User: The target is a bacterial CHY-type domain-containing protein, possibly just one domain of it. Where does my nanobody sit on it?

Target: MRIYGSTTDDATRCVHYATALDIVAIKFRCCGRYYPCYQCHAEGETHPAVRWPAAEWSERAILCGECRTELTITAYRQTTSCPACGAAFNERCGLHAHLYFEVPEPAPEPTPEPATAPPEGIRE

Starting nanobody: QLQLVESGGGLVQAGGSLRLSCTASGSVIIMGWFRQGPGKEREFVAVIVVANGFTYYVDSVKGRFTISRDNAKNTLYLQMNSLKSEDTAVYYCAAESREDPYEDYWGKGTRVTVSS

In silico complex, binder last:
Amino acid sequence: MRIYGSTTDDATRCVHYATALDIVAIKFRCCGRYYPCYQCHAEGETHPAVRWPAAEWSERAILCGECRTELTITAYRQTTSCPACGAAFNERCGLHAHLYFEVPEPAPEPTPEPATAPPEGIRE
Amino acid sequence: QLQLVESGGGLVQAGGSLRLSCTASGSVIIMGWFRQGPGKEREFVAVIVVANGFTYYVDSVKGRFTISRDNAKNTLYLQMNSLKSEDTAVYYCAAESREDPYEDYWGKGTRVTVSS
């Protein structure tokens, strides 16, 4: 399987993201090619990236660079490490998901009952 | 050590406009806006990739909100038009630092209240 882009090692690290945890390559919906990151795709292709709609998250579009196991997008989004080899993934918060996937808006939550103080915790 | 400082929030009537700003203290590679409405989880609003200017929006704001950057001022903007009561939230700036890509950085938020 070919990994496109400016990779720096066999674990799919690249010139843009080369930390110990940057071991995931993503298949881009627009072209079906694996790239280490969105910048590698933007530099290597003449077409814009197209994010994966939630209806297509059963696609095996995530590659673990350590063991070369392919994951579905759904499985990838539910884990912090490779289920096959145990290698830890970079768990960057919200911004990166929205570069690759069309993350749905959450359903509206019911308004909490105000009769007692909600256990809000650290927001104060 | 990246710091993000938001401004521009306030009270506005439905149909009105606001522009939010966020100034970053250091080099960034991705910036974006999130919001948290009353009783809701924080949700994604928009993101911009600094290197190529690509933007992505949550569907509920497409056509009404525009994310942009002034690279010389290292400042992110969110132009919010045709505001609805559903847009009432604390708006948070978020960024990925060039120097510390392990952590996402967050501002303290700026409050937007849309009155009917």

Advisor: It covers the target's helical residues Tyr38, Leu95, His96, His98 and Leu99, plus loop residues including Tyr17, Arg51 and Arg92. All structures and binding outcomes here are computed, not measured. Numbering runs sequentially along each chain, without an antibody scheme. Each candidate is compared with the template, the best design so far.

User: What does Tyr56→Trp/Glu96→Gln do in the nanobody?

Advisor: Computed binding goes down sharply. Originally, Tyr56 rests against target Arg51 and Leu99, while Glu96 hydrogen-bonds to target Tyr17 and His96 and forms a salt bridge with Arg92. Extra bulk or lost charge could matter, but the candidate has no reliable placement to inspect.

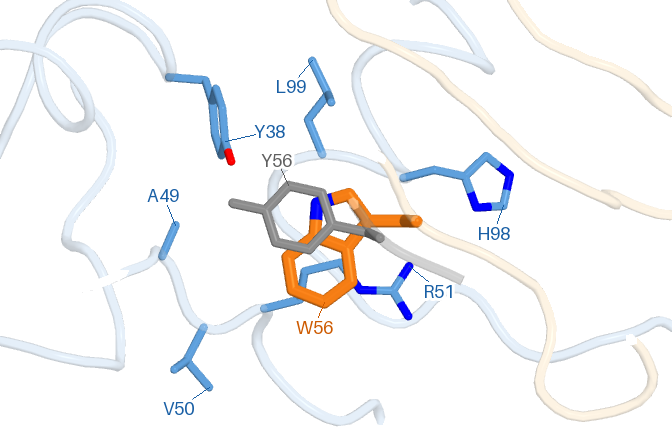
Tyr56→Trp near target Arg51 and Leu99, with the old side chain gray, the new one orange and target residues blue. Dashes in these pictures mark polar contacts in a single prediction; the text follows the consensus of the predictions, so the two can differ.

User: And Asn52→Asp?

Advisor: It underperforms in silico. Asn52 only grazes target Ala42, and the modelled complex with negatively charged aspartate is uncertain, so contacts leave this unexplained.

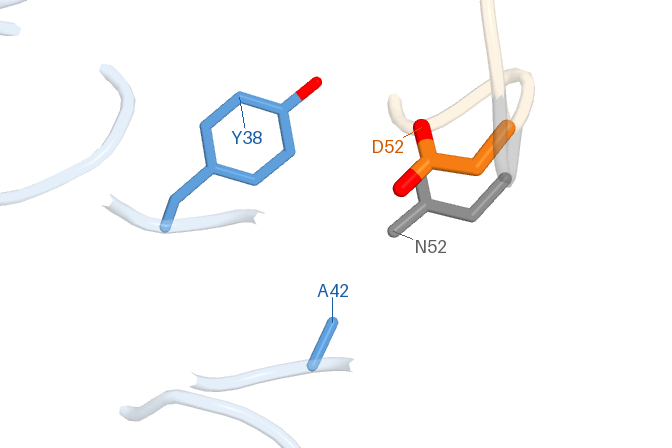
Asn52→Asp beside target Tyr38 and Ala42.

User: What about Tyr102→Gln/Asp104→Trp?

Advisor: The predicted effect is negative. Tyr102 lies against target Thr19 and Leu21, and Asp104 hydrogen-bonds to the target's Cys93 backbone. Losing either the ring or the small acceptor may hurt, though the new contacts cannot be assigned.

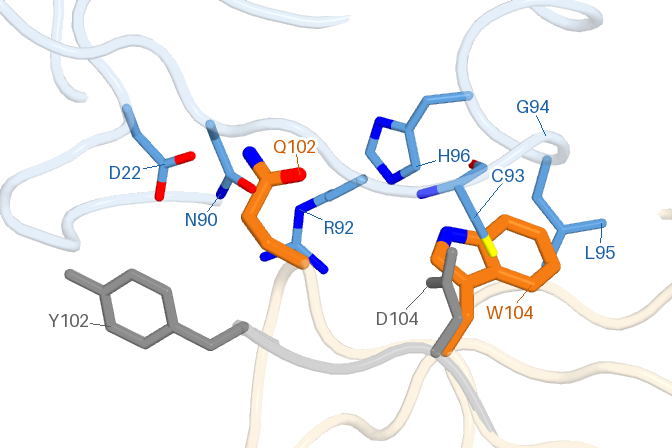
Tyr102→Gln/Asp104→Trp overlaid on the template's pose, near target Asp22, Arg92 and Cys93.

User: How does Tyr56→Leu/Glu96→Ala fare?

Advisor: It is predicted to diminish binding. Leucine removes the ring beside target Arg51, and alanine cannot supply glutamate's polar bonds. No dependable pose emerges, and the effects cannot be separated.

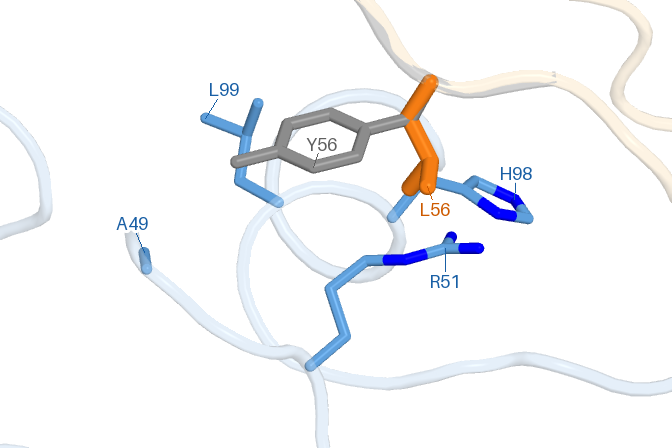
Tyr56→Leu overlaid on the template's pose, near target Arg51 and Leu99.

User: And Gly32→Leu/Asp100→Glu?

Advisor: Computed binding goes up, making this the template. Glycine scarcely reaches target Leu95, whereas leucine nestles against both Leu95 and His98. Neither residue at binder position 100 makes lasting contact. The nanobody shifts, its Tyr102 gaining a hydrogen bond to target Asp22 as its Glu96 loses one to target Tyr17. Filling a hydrophobic gap plausibly helps, but neither substitution is tested alone.

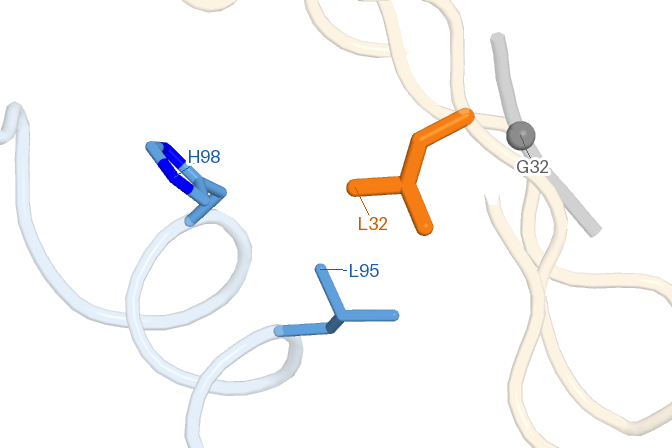
Gly32→Leu beside target Leu95 and His98.

User: What happens with Ala95→Arg?

Advisor: This candidate underperforms in silico. Both side chains merely brush target Leu95, but the pose moves and binder Ala94 loses its contact with that leucine. Accommodating the long arginine may disturb nearby packing, despite gains elsewhere.

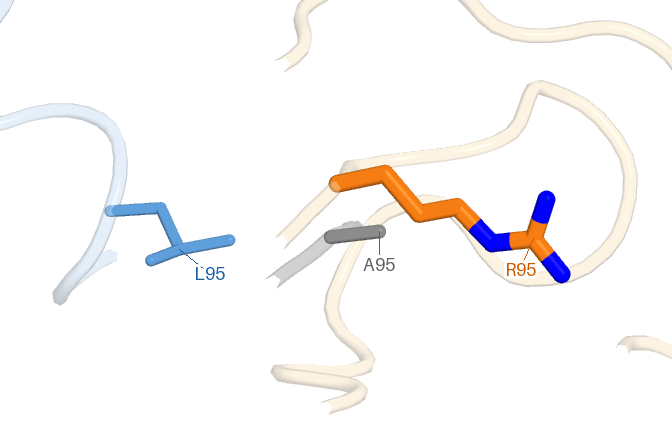
Binder Ala95→Arg beside target Leu95.

User: And Ile29→Asn?

Advisor: It is predicted to boost binding and is carried forward. Either residue only skims target Tyr17, Tyr38 and Gln39. The benefit may be indirect: in the shifted pose, binder Tyr56 hydrogen-bonds to the target's Ala49 backbone, and binder Glu96 regains its bond to target Tyr17.

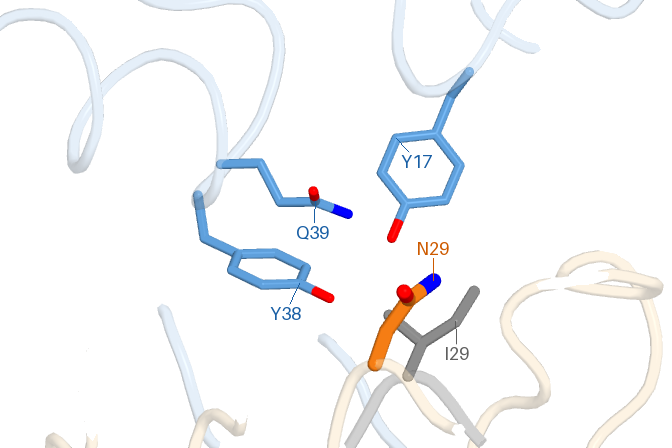
Ile29→Asn near target Tyr17, Tyr38 and Gln39.

User: What does Ile30→Pro do?

Advisor: Computed binding goes down. Isoleucine touches target Tyr38 and Leu99, while proline keeps only Leu99. Binder Glu96 also loses a hydrogen bond to target Tyr38. New hydrogen bonds from binder Asn29 and Arg98 apparently fail to compensate.

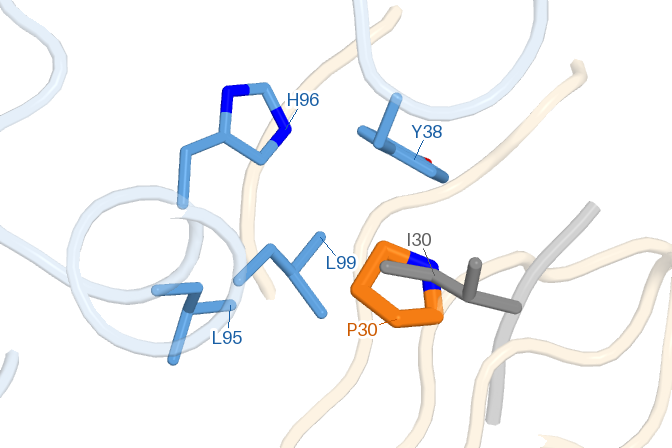
Ile30→Pro near target Tyr38 and Leu99.

User: How about Leu32→Gln?

Advisor: The predicted effect is strongly negative. Glutamine keeps leucine's contact with target Leu95 and even adds a hydrogen bond to its backbone. Burying a polar amide against that greasy side chain probably costs more than the bond returns.

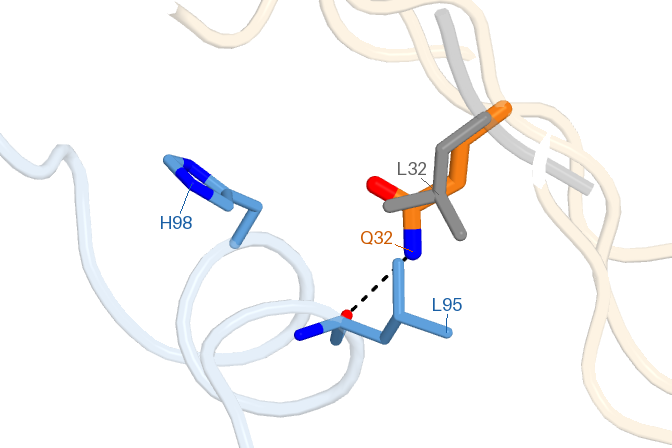
Leu32→Gln beside target Leu95 and His98.

User: And Phe54→Gln?

Advisor: It outperforms the template in silico and replaces it. Phenylalanine leans on target Pro48, whereas glutamine hydrogen-bonds to the neighbouring Ala49 backbone. A polar partner seems to suit this loop, even though binder Phe34 loses contact with target His98.

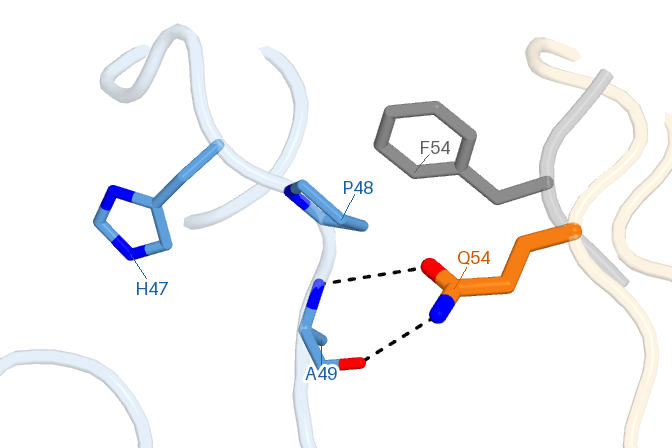
Phe54→Gln beside target His47, Pro48 and Ala49.

User: What about Leu32→Lys?

Advisor: It is predicted to diminish binding greatly. Lysine trades packing against target Leu95 for a hydrogen bond to its backbone. The nanobody moves, and its Phe34 also leaves Leu95. As with glutamine, a polar group appears poorly suited to this hydrophobic spot.

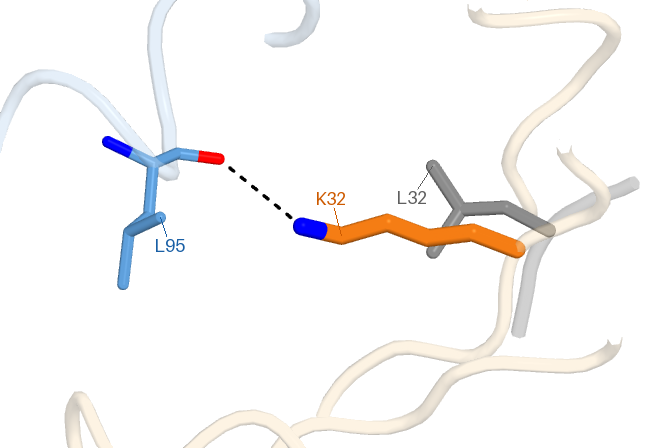
Leu32→Lys beside target Leu95.

User: How does Tyr56→Arg fare?

Advisor: Computed binding goes down steeply. Arginine preserves the bond to the target's Ala49 backbone, but loses tyrosine's contact with target Leu99 and puts positive charge beside target Arg51. Repulsion and lost packing may both contribute.

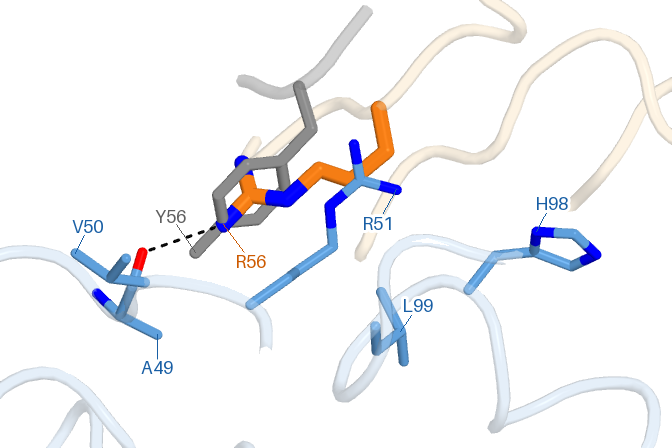
Tyr56→Arg near target Ala49, Arg51 and Leu99.

User: And Asn29→Leu/Tyr56→Gly?

Advisor: The pair underperforms badly in silico. Binder position 29 stays peripheral, while glycine gives up tyrosine's packing against target Arg51 and Leu99 and its bond to Ala49. The missing ring is the likelier cause, although this candidate does not isolate it.

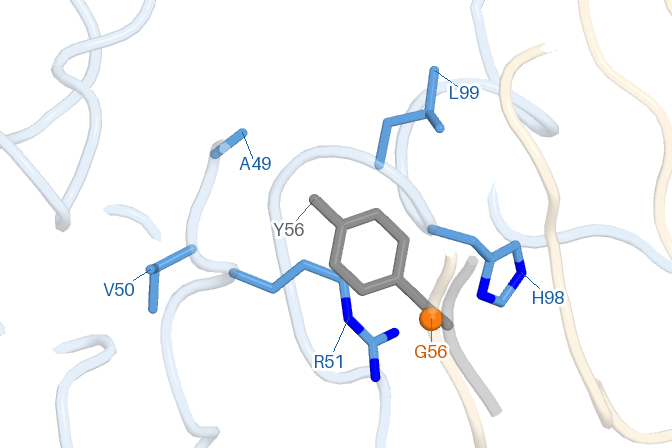
Tyr56→Gly near target Ala49, Arg51 and Leu99.

User: What happens with Glu96→Thr?

Advisor: Its predicted effect is negative. In the template, glutamate hydrogen-bonds to target Tyr17, Tyr38 and His96. Threonine touches target Leu95 and retains the His96 bond, but is presumably too short to reach the tyrosines.

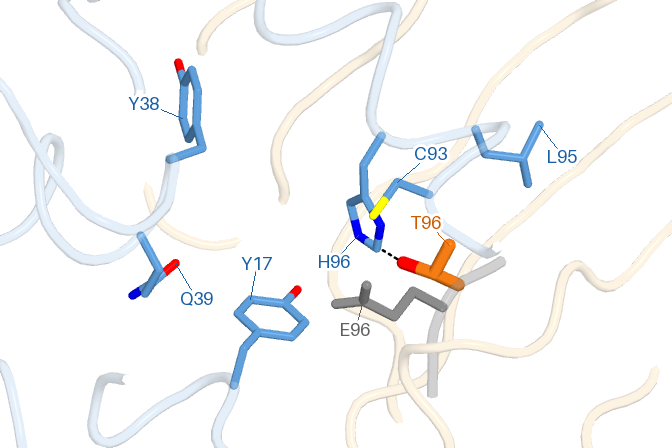
Glu96→Thr among target Tyr17, Tyr38, Leu95 and His96.

User: And Ile30→Tyr?

Advisor: Computed binding goes down. Tyrosine keeps the contacts with target Tyr38 and Leu99, reaches Leu95 and hydrogen-bonds to His96. However, binder Tyr56 loses target Leu99, and binder Glu96 loses its bond to target Tyr38, suggesting that the larger ring crowds its neighbours.

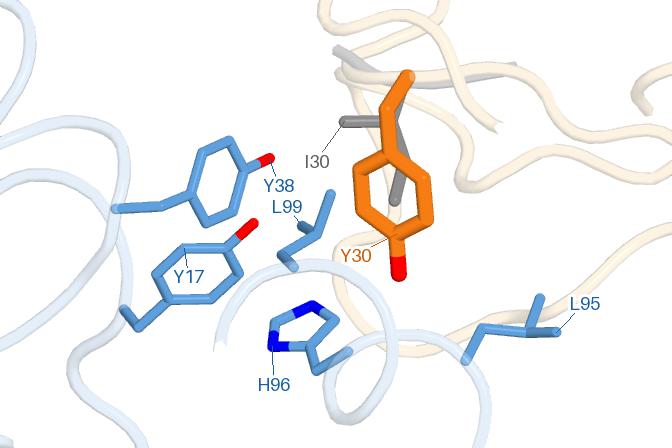
Ile30→Tyr among target Tyr38, Leu95, His96 and Leu99.

User: What does Glu96→Phe/Tyr102→Leu do?

Advisor: It is predicted to diminish binding severely. Phenylalanine cannot reproduce glutamate's hydrogen bonds, and leucine replaces a ring lying against target Tyr17 and Thr19. With no trustworthy pose, each substitution's share remains unclear.

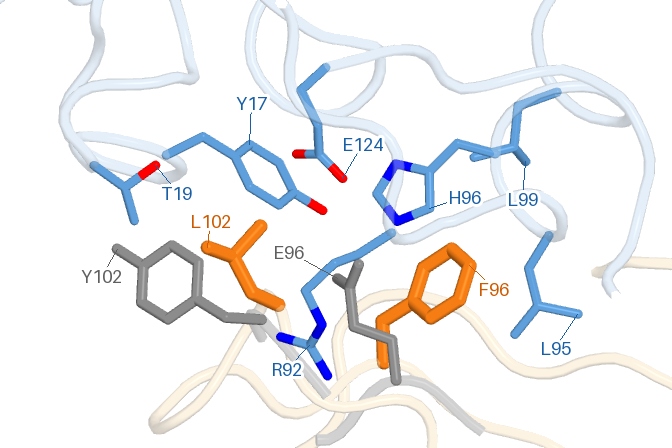
Glu96→Phe/Tyr102→Leu near target Tyr17, Thr19, Arg92 and His96.

User: Which design ranks highest overall?

Advisor: The one carrying Ile29→Asn/Gly32→Leu/Phe54→Gln/Asp100→Glu. It far outperforms the starting nanobody in silico, and its interface is confidently predicted.

Its sequence: QLQLVESGGGLVQAGGSLRLSCTASGSVNIMLWFRQGPGKEREFVAVIVVANGQTYYVDSVKGRFTISRDNAKNTLYLQMNSLKSEDTAVYYCAAESREEPYEDYWGKGTRVTVSS

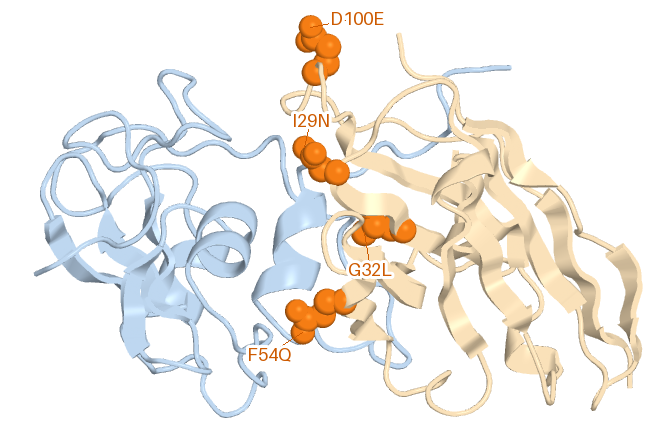
The whole final complex, with the target pale blue, the binder pale orange and side chains that differ from the start as orange spheres.

User: What does this target want from a binder?

Advisor: The predictions favor a hydrophobic centre, with binder Leu32 and Phe34 against target Leu95, and binder Ile30 spanning target Tyr38 and Leu99. Around it, they favor binder Tyr56 lying against target Arg51 and Leu99, Gln54 bonding to the target's Ala49 backbone, and Glu96 reaching target Tyr17, Tyr38 and His96. At the edge, polar asparagine is preferred to isoleucine at binder position 29. Binder Tyr102 covers target Tyr17 and Thr19, though its contribution is never isolated.

In the binder, the predictions argue against polar or charged side chains at 32, proline or a bulky ring at 30, positive charge at 56, a shorter side chain at 96, aspartate at 52 and arginine at 95. An added hydrogen bond appears useful only when the central packing survives.